# Antibody variants modelled against Drosophila RPAC2

The target is DNA-directed RNA polymerases I and III subunit RPAC2 from Drosophila melanogaster: MGALAELAGDEKNGEGSRTFVFTNEGHTLGNALKTIIARYPEVDFCGYTIPHPTEQKLHFRIQSRRDRAIDILKRGLEDLEGLCDHTIVTFEKEMAEFNAMKVEN

The starting antibody Fv, numbered sequentially along each chain, is: VH: EVQLVQSGAEVKKPGESLKISCKGSGYSLTYDYIGWVRQMPGKGLEWMGIIFFYDSRIRYSPSFQGQVTISADKSITTAYLQWSSLKASDTAMYYCARRFVIPDVKADDLWGQGTLVTVSS VL: DIVMTQTPLSSPVTLGQPASISCRSSQSLYYFPFGRALSWLQQRPGQPPRLLIYEVSNRFSGVPDRFSGSGAGTDFTLKISRVEAEDVGVYYCMQGSVRSATFGGGTKVEIK

This is the structural model for those sequences.
């Protein structure tokens, strides 16, 4: 169950700063997504915490003076999907070439 | 030599179902994305959705979510677009287009010839 | 979703003169592979679209060098240095990620 929510209280900071809460996610998503989003030119800060390791909740923070944090998050998730797709295709192509050579040898 | 070949023009009545096809010729679509694009008479291009042949995952444009079904048959390298109940407003030209995976993406570098769908009473 | 706005809607041009088409996105477009890539398509009358420019400025195979693309961020331009009769048609900008796309509204280039 992967629910997404926003922490209450961020409204004071405009739309550019938000903390998102992912349920049933941890370091795998947090680290991958942070690595992608932190490099965006419009992002002033990006980081994550797992406040209670036993609760399986990821708190993911984005701050930007230029763009809405939700739009940045959506872009980050799309880019992560693209990276995963690229990785899968590259791996499968290399494995197919390796297996074809092994059979012929 | 490498091309996307779409099924022929269709004339239908409102309420009828329809499934049109887009087949890869001269190569395998295993690692390709196939997108569907609508062009209503005299109008611009509208992206409808996309399928990745490798894992059959589909993404729809919000405007078309629930309005059409995209699918594929990997064994014959064919993608499909289908309606369960056509409306007169579905009258349009429908294109399929290939999008390659990220490092080699040339955007939509290969386009089918189009399938004209006419829905009238 | 991201909105792509093209101007002008119509560009009547004298043969041999330049044409310039503008495309603006509602969000910044980053370059491939981590982001949305901008492409330009040409649709001649009665034909399917074809790719002209990918990743902002790269001409696709077989596209004449009179076509050039430029831009960054939210503002992108397609230029035709000397319009020829065969360039008549509708031009679309398109932003695309791996699994999504949005087209601009199109710009009709015609000979006046």

All structures and outcomes below are computational predictions, with no laboratory measurement behind them.

## 1. Heavy-chain Arg59→Lys

Heavy-chain Arg59→Lys alters CDR-H2 of the starting design, whose placement on the target is too uncertain to assign contacts. The mutation makes no appreciable difference to predicted complex formation. The placement remains unresolved, and the start stays the working design.

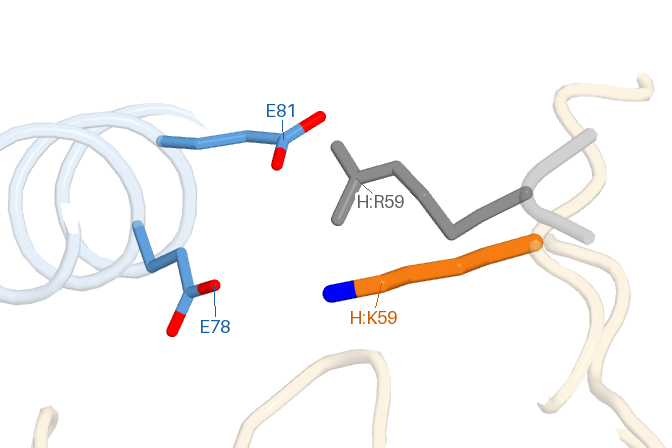
Heavy-chain Arg59→Lys, with the old side chain gray, the new one orange, and target Glu78 and Glu81 blue. Dashes in these pictures mark polar contacts in a single prediction; only those that persist from model to model count as bonds in the text.

## 2. Light-chain Arg36→Asn

Light-chain Arg36→Asn removes a CDR-L1 charge whose partners are likewise unknown. It seems to hurt predicted binding and is dropped. Neither version docks reliably, so contacts cannot explain the loss.

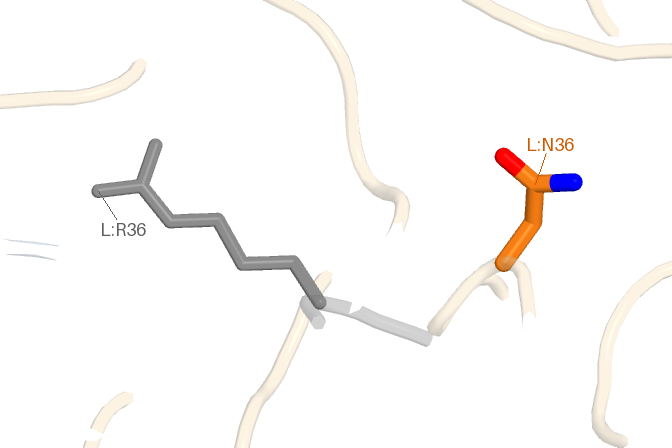
Light-chain Arg36→Asn, with the old binder overlaid on the new pose and no target residue close enough to draw.

## 3. Heavy-chain Arg59→Lys, Phe100→Glu and Val101→Tyr

This design combines heavy-chain Arg59→Lys with Phe100→Glu and Val101→Tyr in CDR-H3, again with no assignable earlier contacts. According to the model, the combination likely enhances binding, and it becomes the working design.

A defined complex emerges. Lys59 forms a salt bridge with target Glu78, Tyr101 rests against target His86, and Glu100 has no consistent partner. This comparison alone cannot apportion the gain.

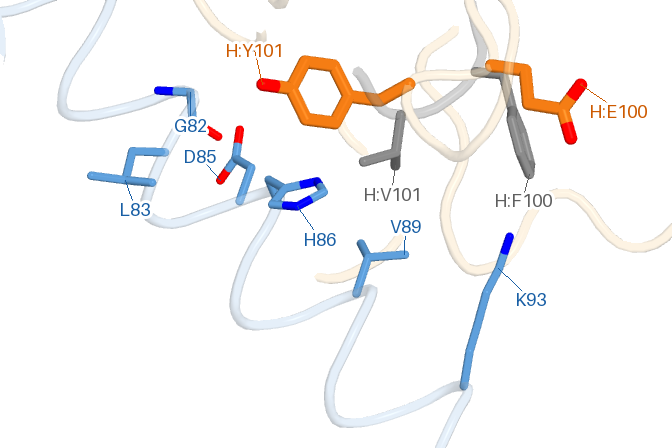
Heavy-chain Val101→Tyr and Phe100→Glu, with target Gly82, Leu83, Asp85, His86, Val89 and Lys93.

## 4. Heavy-chain Lys59→Arg

Heavy-chain Lys59→Arg reverts the residue paired with target Glu78. Carrying it, the binder matches the working design in predicted binding. Arginine pairs with target Glu81 instead, suggesting that either basic side chain suits this acidic stretch of helix. Lys59 stays.

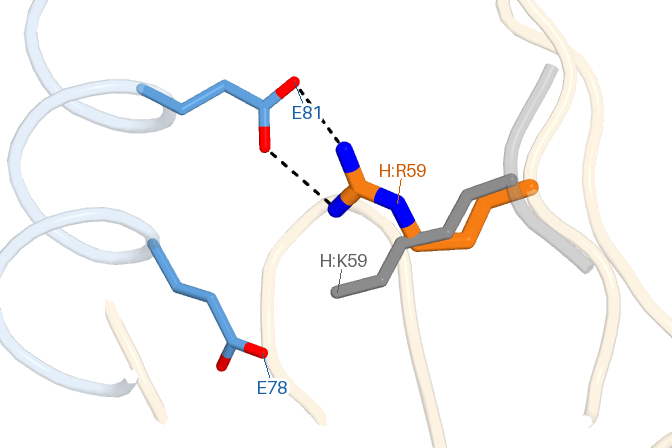
Heavy-chain Lys59→Arg, with target Glu78 and Glu81.

## 5. Light-chain Arg99→Ala

Light-chain Arg99→Ala truncates a CDR-L3 residue that lies against target Glu81 and forms salt bridges with it and Asp85. The predicted consequence for complex formation is negligible, and Arg99 stays.

The binder shifts: Ala99 meets target Glu78, heavy-chain Lys59 pairs with target Glu81, and heavy-chain Phe52 and Tyr54 lose some packing. The arginine's salt bridges appear replaceable.

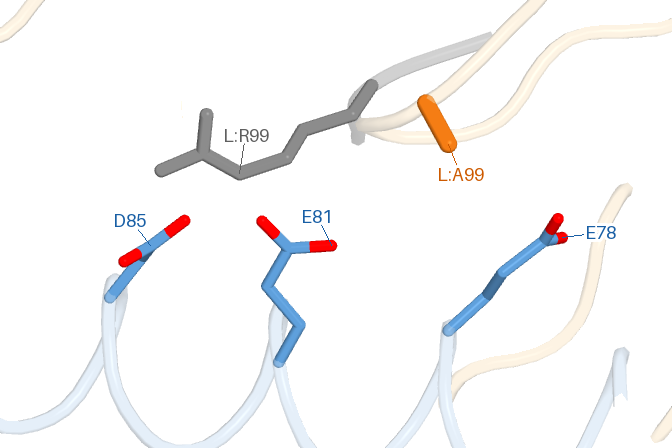
Light-chain Arg99→Ala, with target Glu78, Glu81 and Asp85.

## 6. Heavy-chain Tyr54→His and Ile102→His, light-chain Arg36→Tyr

Heavy-chain Tyr54→His and Ile102→His accompany light-chain Arg36→Tyr. Tyr54, in CDR-H2, lies against target Ile88 and Glu92 and hydrogen-bonds to the latter. Ile102, in CDR-H3, contacts target His86, while Arg36 pairs with target Glu78 near the like charge of target Arg75.

Together the mutations seem to hurt predicted binding severely and are dropped. The complex loses its defined arrangement. Poorer hydrophobic packing may contribute, but no single mutation can be blamed.

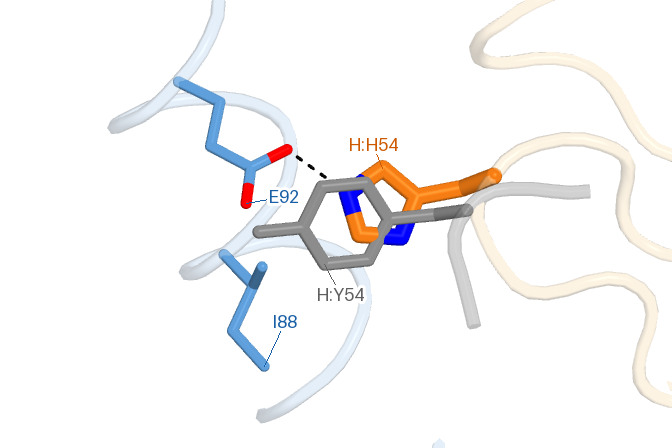
Heavy-chain Tyr54→His, with target Ile88 and Glu92.

## 7. Light-chain Gly35→Tyr

Light-chain Gly35→Tyr enlarges a CDR-L1 residue that only grazes target Asp79. The model indicates that this likely diminishes binding greatly, so Gly35 stays. The variant cannot be placed reliably. The loop may need glycine's small size or backbone freedom.

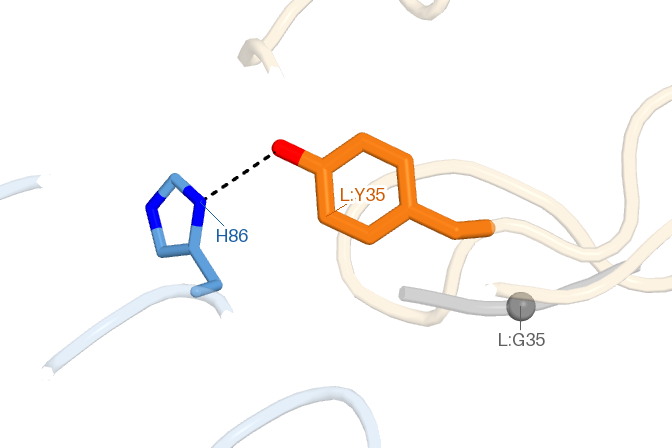
Light-chain Gly35→Tyr and target His86, with the old binder overlaid on the new pose.

## 8. Light-chain Arg99→His

Light-chain Arg99→His again replaces the partner of target Glu81 and Asp85. With it, the binder is essentially unchanged in predicted binding, and Arg99 stays. Histidine hydrogen-bonds to both acids, and its backbone bonds to target Glu78. As with alanine, heavy-chain Lys59 picks up target Glu81, which may help make a charge at position 99 unnecessary.

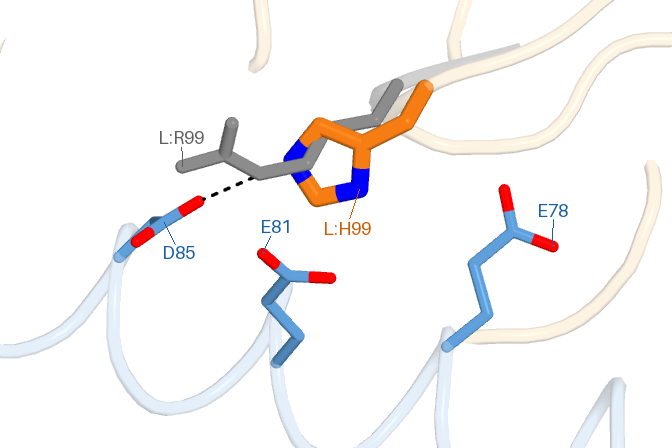
Light-chain Arg99→His, with target Glu78, Glu81 and Asp85.

## 9. Light-chain Tyr30→Asp

Light-chain Tyr30→Asp removes a CDR-L1 ring nestled against Tyr40 and Pro41 in a target loop. The predicted consequence for complex formation is a loss, so Tyr30 stays. No dependable pose remains, plausibly because a short, charged side chain cannot cover those two rings.

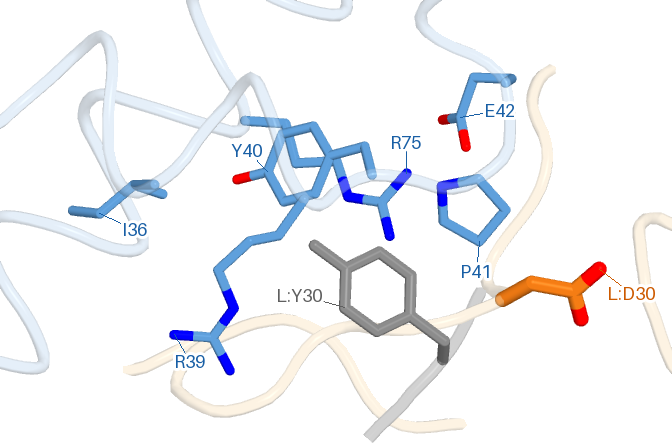
Light-chain Tyr30→Asp, with target Ile36, Arg39, Tyr40, Pro41, Glu42 and Arg75.

## 10. Light-chain Arg36→Asn

Light-chain Arg36→Asn now falls in a background where the arginine pairs with target Glu78 and sits near target Arg75. It seems not to matter for predicted binding, and Arg36 stays.

Asparagine makes no lasting contact, so lost attraction and relieved repulsion may cancel. The contrast with design 2 suggests that the effect depends on the rest of the binder.

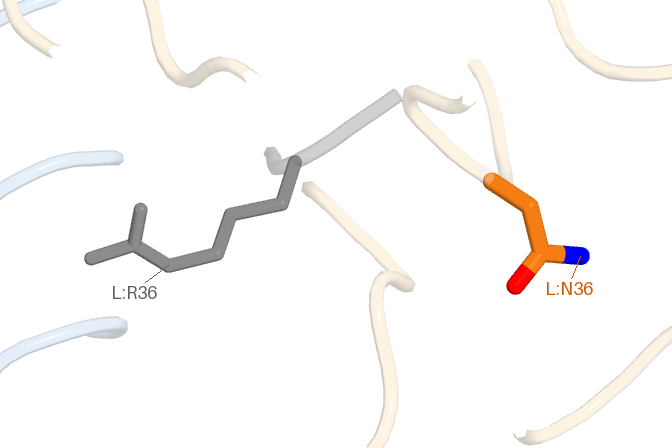
Light-chain Arg36→Asn, with the old binder overlaid on the new pose and no target residue within drawing range.

## 11. Light-chain Tyr30→Arg

Light-chain Tyr30→Arg puts a positive charge in place of the ring contacting target Tyr40 and Pro41. According to the model, it likely diminishes binding sharply, and it is dropped. The placement again becomes uncertain. Since both charges fare poorly, lost aromatic packing is the likely common cause.

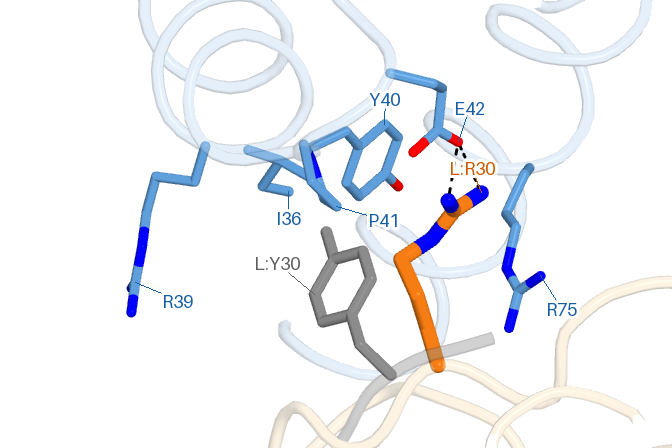
Light-chain Tyr30→Arg, with target Ile36, Arg39, Tyr40, Pro41, Glu42 and Arg75.

## 12. Heavy-chain Ser28→Asp

Heavy-chain Ser28→Asp alters a CDR-H1 residue with no persistent target contact. Carrying it, the binder is level with the working design in predicted binding. Aspartate also finds no partner, which probably explains the tolerance. Ser28 stays.

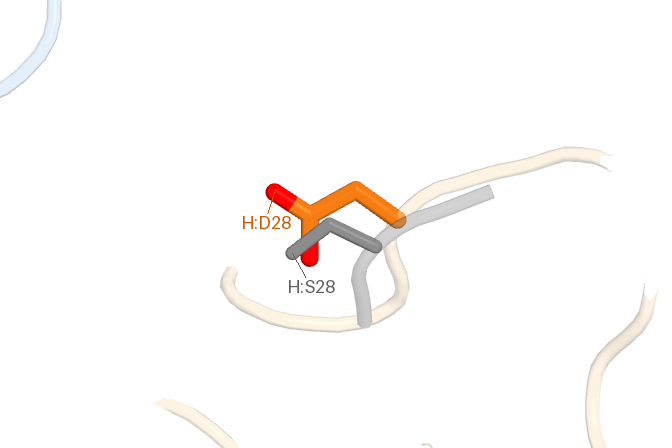
Heavy-chain Ser28→Asp, with no target residue near enough to show.

## 13. Heavy-chain Arg57→Asn and Pro103→Tyr, light-chain Ser28→Asn

Heavy-chain Arg57→Asn and Pro103→Tyr accompany light-chain Ser28→Asn. Arg57, in CDR-H2, forms salt bridges with target Glu81 and Asp85. Pro103, in CDR-H3, has no regular partner, and Ser28, in CDR-L1, brushes target Glu42, Asp67 and Arg75.

The predicted result for complex formation is a large loss, and all three are dropped. No clear docking survives. Removing the salt bridges is a plausible cause, but so is altering either of the other loops.

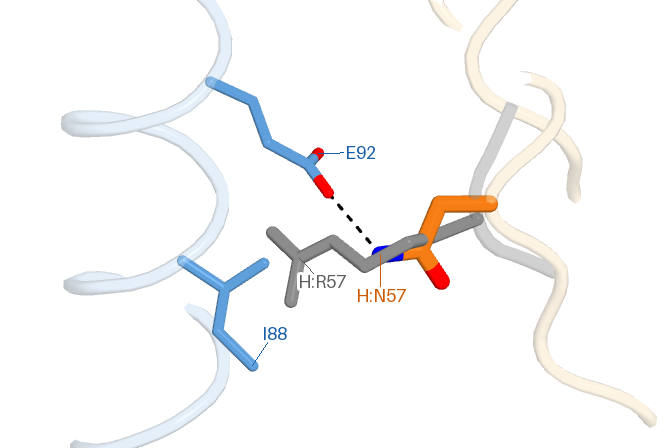
Heavy-chain Arg57→Asn and target Ile88 and Glu92, with the old binder overlaid on the new pose.

## 14. Light-chain Gln27→Ser

Light-chain Gln27→Ser shortens a CDR-L1 residue resting against target Asp71. It seems to hurt predicted binding, though with some doubt, and Gln27 stays. Serine only skims target Asp67 and Arg75, and light-chain Tyr30 loses its packing against target Tyr40. That loss may outweigh new contacts elsewhere, including a salt bridge from light-chain Asp1 to target Lys74.

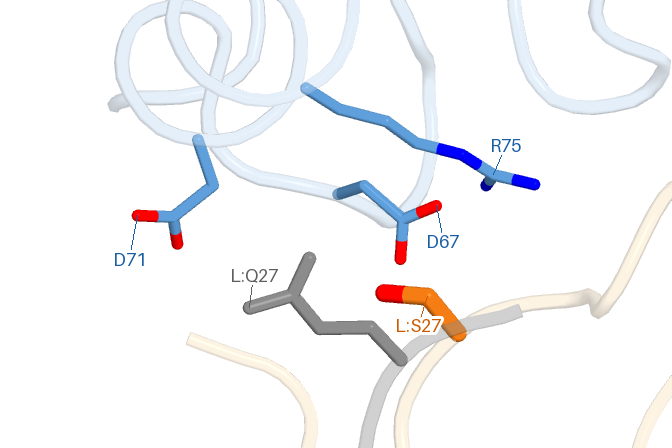
Light-chain Gln27→Ser, with target Asp67, Asp71 and Arg75.

## 15. Heavy-chain Tyr101→Val

Heavy-chain Tyr101→Val restores the starting residue where tyrosine leans on target His86. The model indicates that this likely enhances binding, and the variant becomes the working design. Valine contacts target Asp85, His86 and Val89, suggesting that a compact, branched side chain fits this helix better.

This design differs from design 1 only by heavy-chain Phe100→Glu. That mutation therefore accounts for the advantage over design 1, although direct contacts do not explain why.

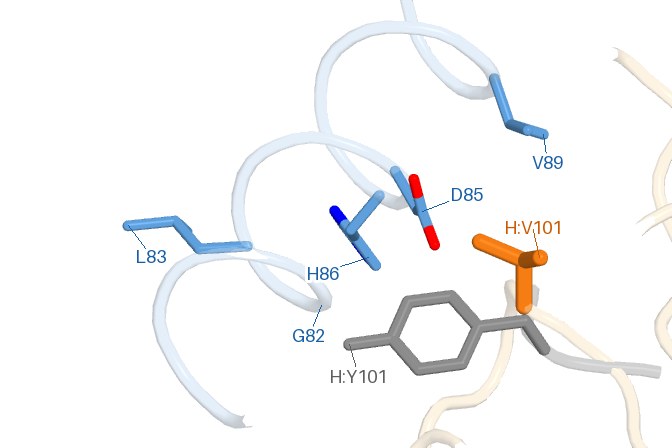
Heavy-chain Tyr101→Val, with target Gly82, Leu83, Asp85, His86 and Val89.

## 16. Light-chain Pro33→Tyr

Light-chain Pro33→Tyr replaces a CDR-L1 residue with no sustained target contact. Carrying it, the binder is improved in predicted binding and becomes the working design.

Tyrosine lies against target Leu83 and His86 and hydrogen-bonds to His86. Its backbone also bonds to target Asp79. Nearby, light-chain Tyr30 and Tyr31 gain contacts with target Arg75, while light-chain Arg99 loses its salt bridge to target Asp85. The gain may reflect both longer side-chain reach and release of proline's backbone constraint.

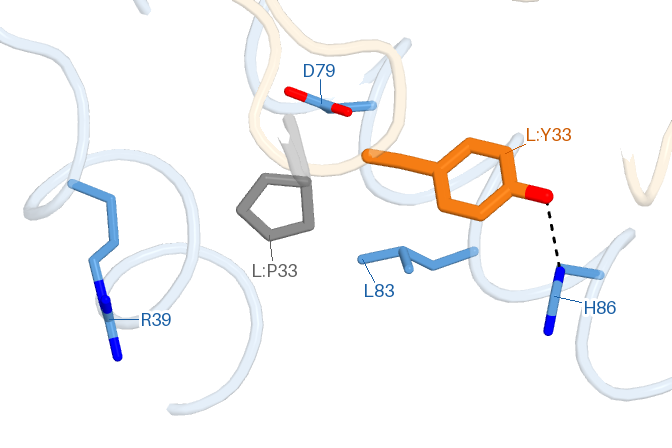
Light-chain Pro33→Tyr, with target Arg39, Asp79, Leu83 and His86.

## 17. Light-chain Tyr33→Gln

Light-chain Tyr33→Gln replaces the residue now contacting target Asp79, Leu83 and His86. It makes no clear difference to predicted complex formation, and Tyr33 stays. Glutamine still reaches target Leu83 and hydrogen-bonds to the backbone of target Gly82, so an aromatic ring appears optional here.

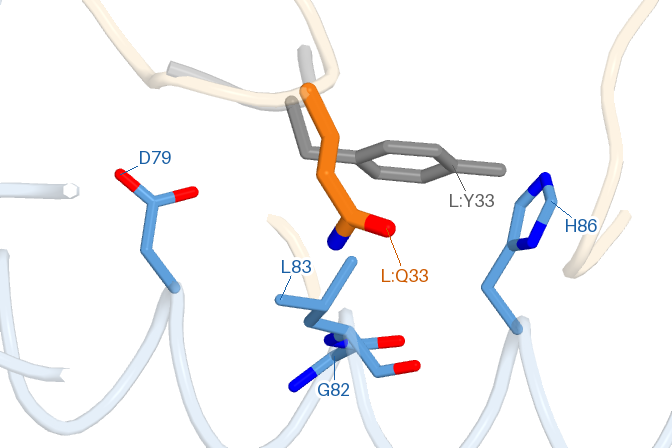
Light-chain Tyr33→Gln, with target Asp79, Gly82, Leu83 and His86.

## 18. Heavy-chain Ile102→Leu

Heavy-chain Ile102→Leu reshapes a side chain lying against target His86, Val89 and Thr90. It seems not to matter for predicted binding, and Ile102 stays. Leucine keeps the His86 and Val89 contacts and reaches target Lys93 instead of Thr90. Similar hydrophobic bulk appears sufficient, even though light-chain Phe32 and Tyr33 lose their packing against target Leu83.

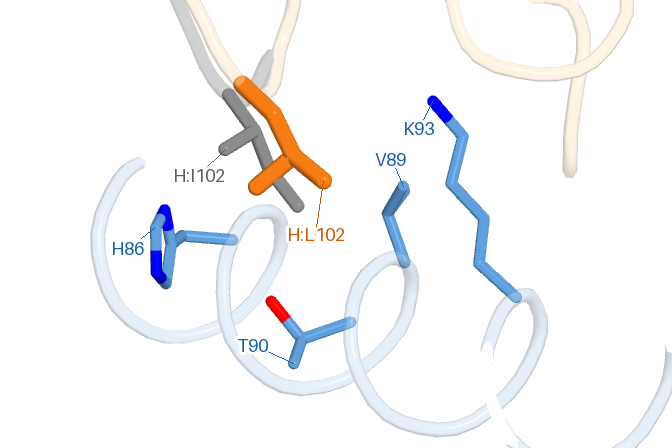
Heavy-chain Ile102→Leu, with target His86, Val89, Thr90 and Lys93.

## 19. Light-chain Tyr33→His

Light-chain Tyr33→His places a smaller ring at the position contacting target Asp79, Leu83 and His86. According to the model, it likely has no effect on binding, and Tyr33 stays. Histidine preserves the packing and the backbone bond to target Asp79 but lacks the hydrogen bond to target His86, which therefore seems dispensable.

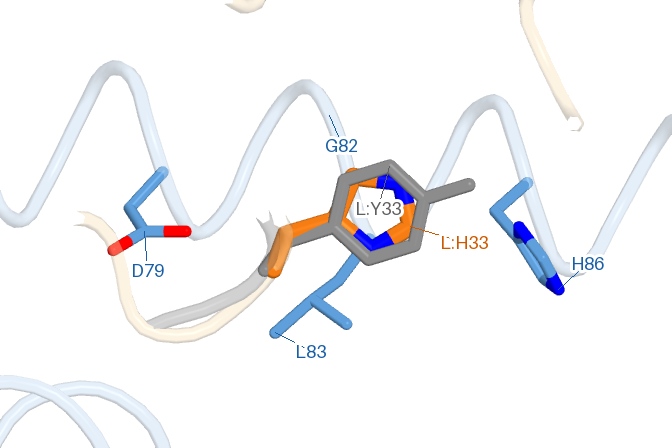
Light-chain Tyr33→His, with target Asp79, Gly82, Leu83 and His86.

## Final design and target preferences

Design 16 is the best overall: VH: EVQLVQSGAEVKKPGESLKISCKGSGYSLTYDYIGWVRQMPGKGLEWMGIIFFYDSRIKYSPSFQGQVTISADKSITTAYLQWSSLKASDTAMYYCARREVIPDVKADDLWGQGTLVTVSS VL: DIVMTQTPLSSPVTLGQPASISCRSSQSLYYFYFGRALSWLQQRPGQPPRLLIYEVSNRFSGVPDRFSGSGAGTDFTLKISRVEAEDVGVYYCMQGSVRSATFGGGTKVEIK

It differs from the start by heavy-chain Arg59→Lys and Phe100→Glu and light-chain Pro33→Tyr. Its predicted binding is far better, and its interface is modelled with moderate confidence.

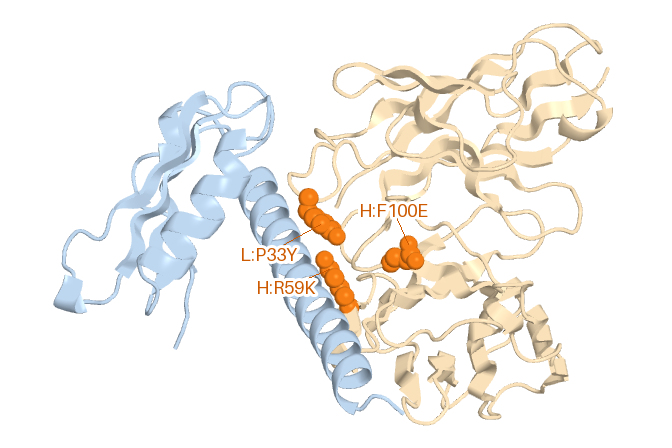
The final complex, with the target pale blue, the binder pale orange and side chains that differ from the start as orange spheres.

In the light chain, the predictions favor an aromatic residue at position 30 against target Tyr40 and Pro41, glycine at 35, and probably glutamine at 27. At light-chain 33, tyrosine is preferred to proline beside target Leu83, and histidine or glutamine serves about equally well. Light-chain Tyr31 and Phe32 extend this surface but are not varied.

In the heavy chain, they favor aliphatic side chains against the target helix around His86 and Val89: valine at 101 and isoleucine or leucine at 102. Glutamate is preferred to phenylalanine at heavy-chain 100, apparently for indirect reasons. Heavy-chain Tyr54, against target Ile88 and Glu92, and heavy-chain Arg57, facing target Glu81 and Asp85, are prudent to retain, although the evidence comes only from combined mutations.

Salt bridges are not all essential in these models: light-chain 99 tolerates alanine or histidine, and heavy-chain 59 accepts either lysine or arginine. The predictions argue most clearly against a charge at light-chain 30, bulk at light-chain 35, and the combinations in designs 6 and 13.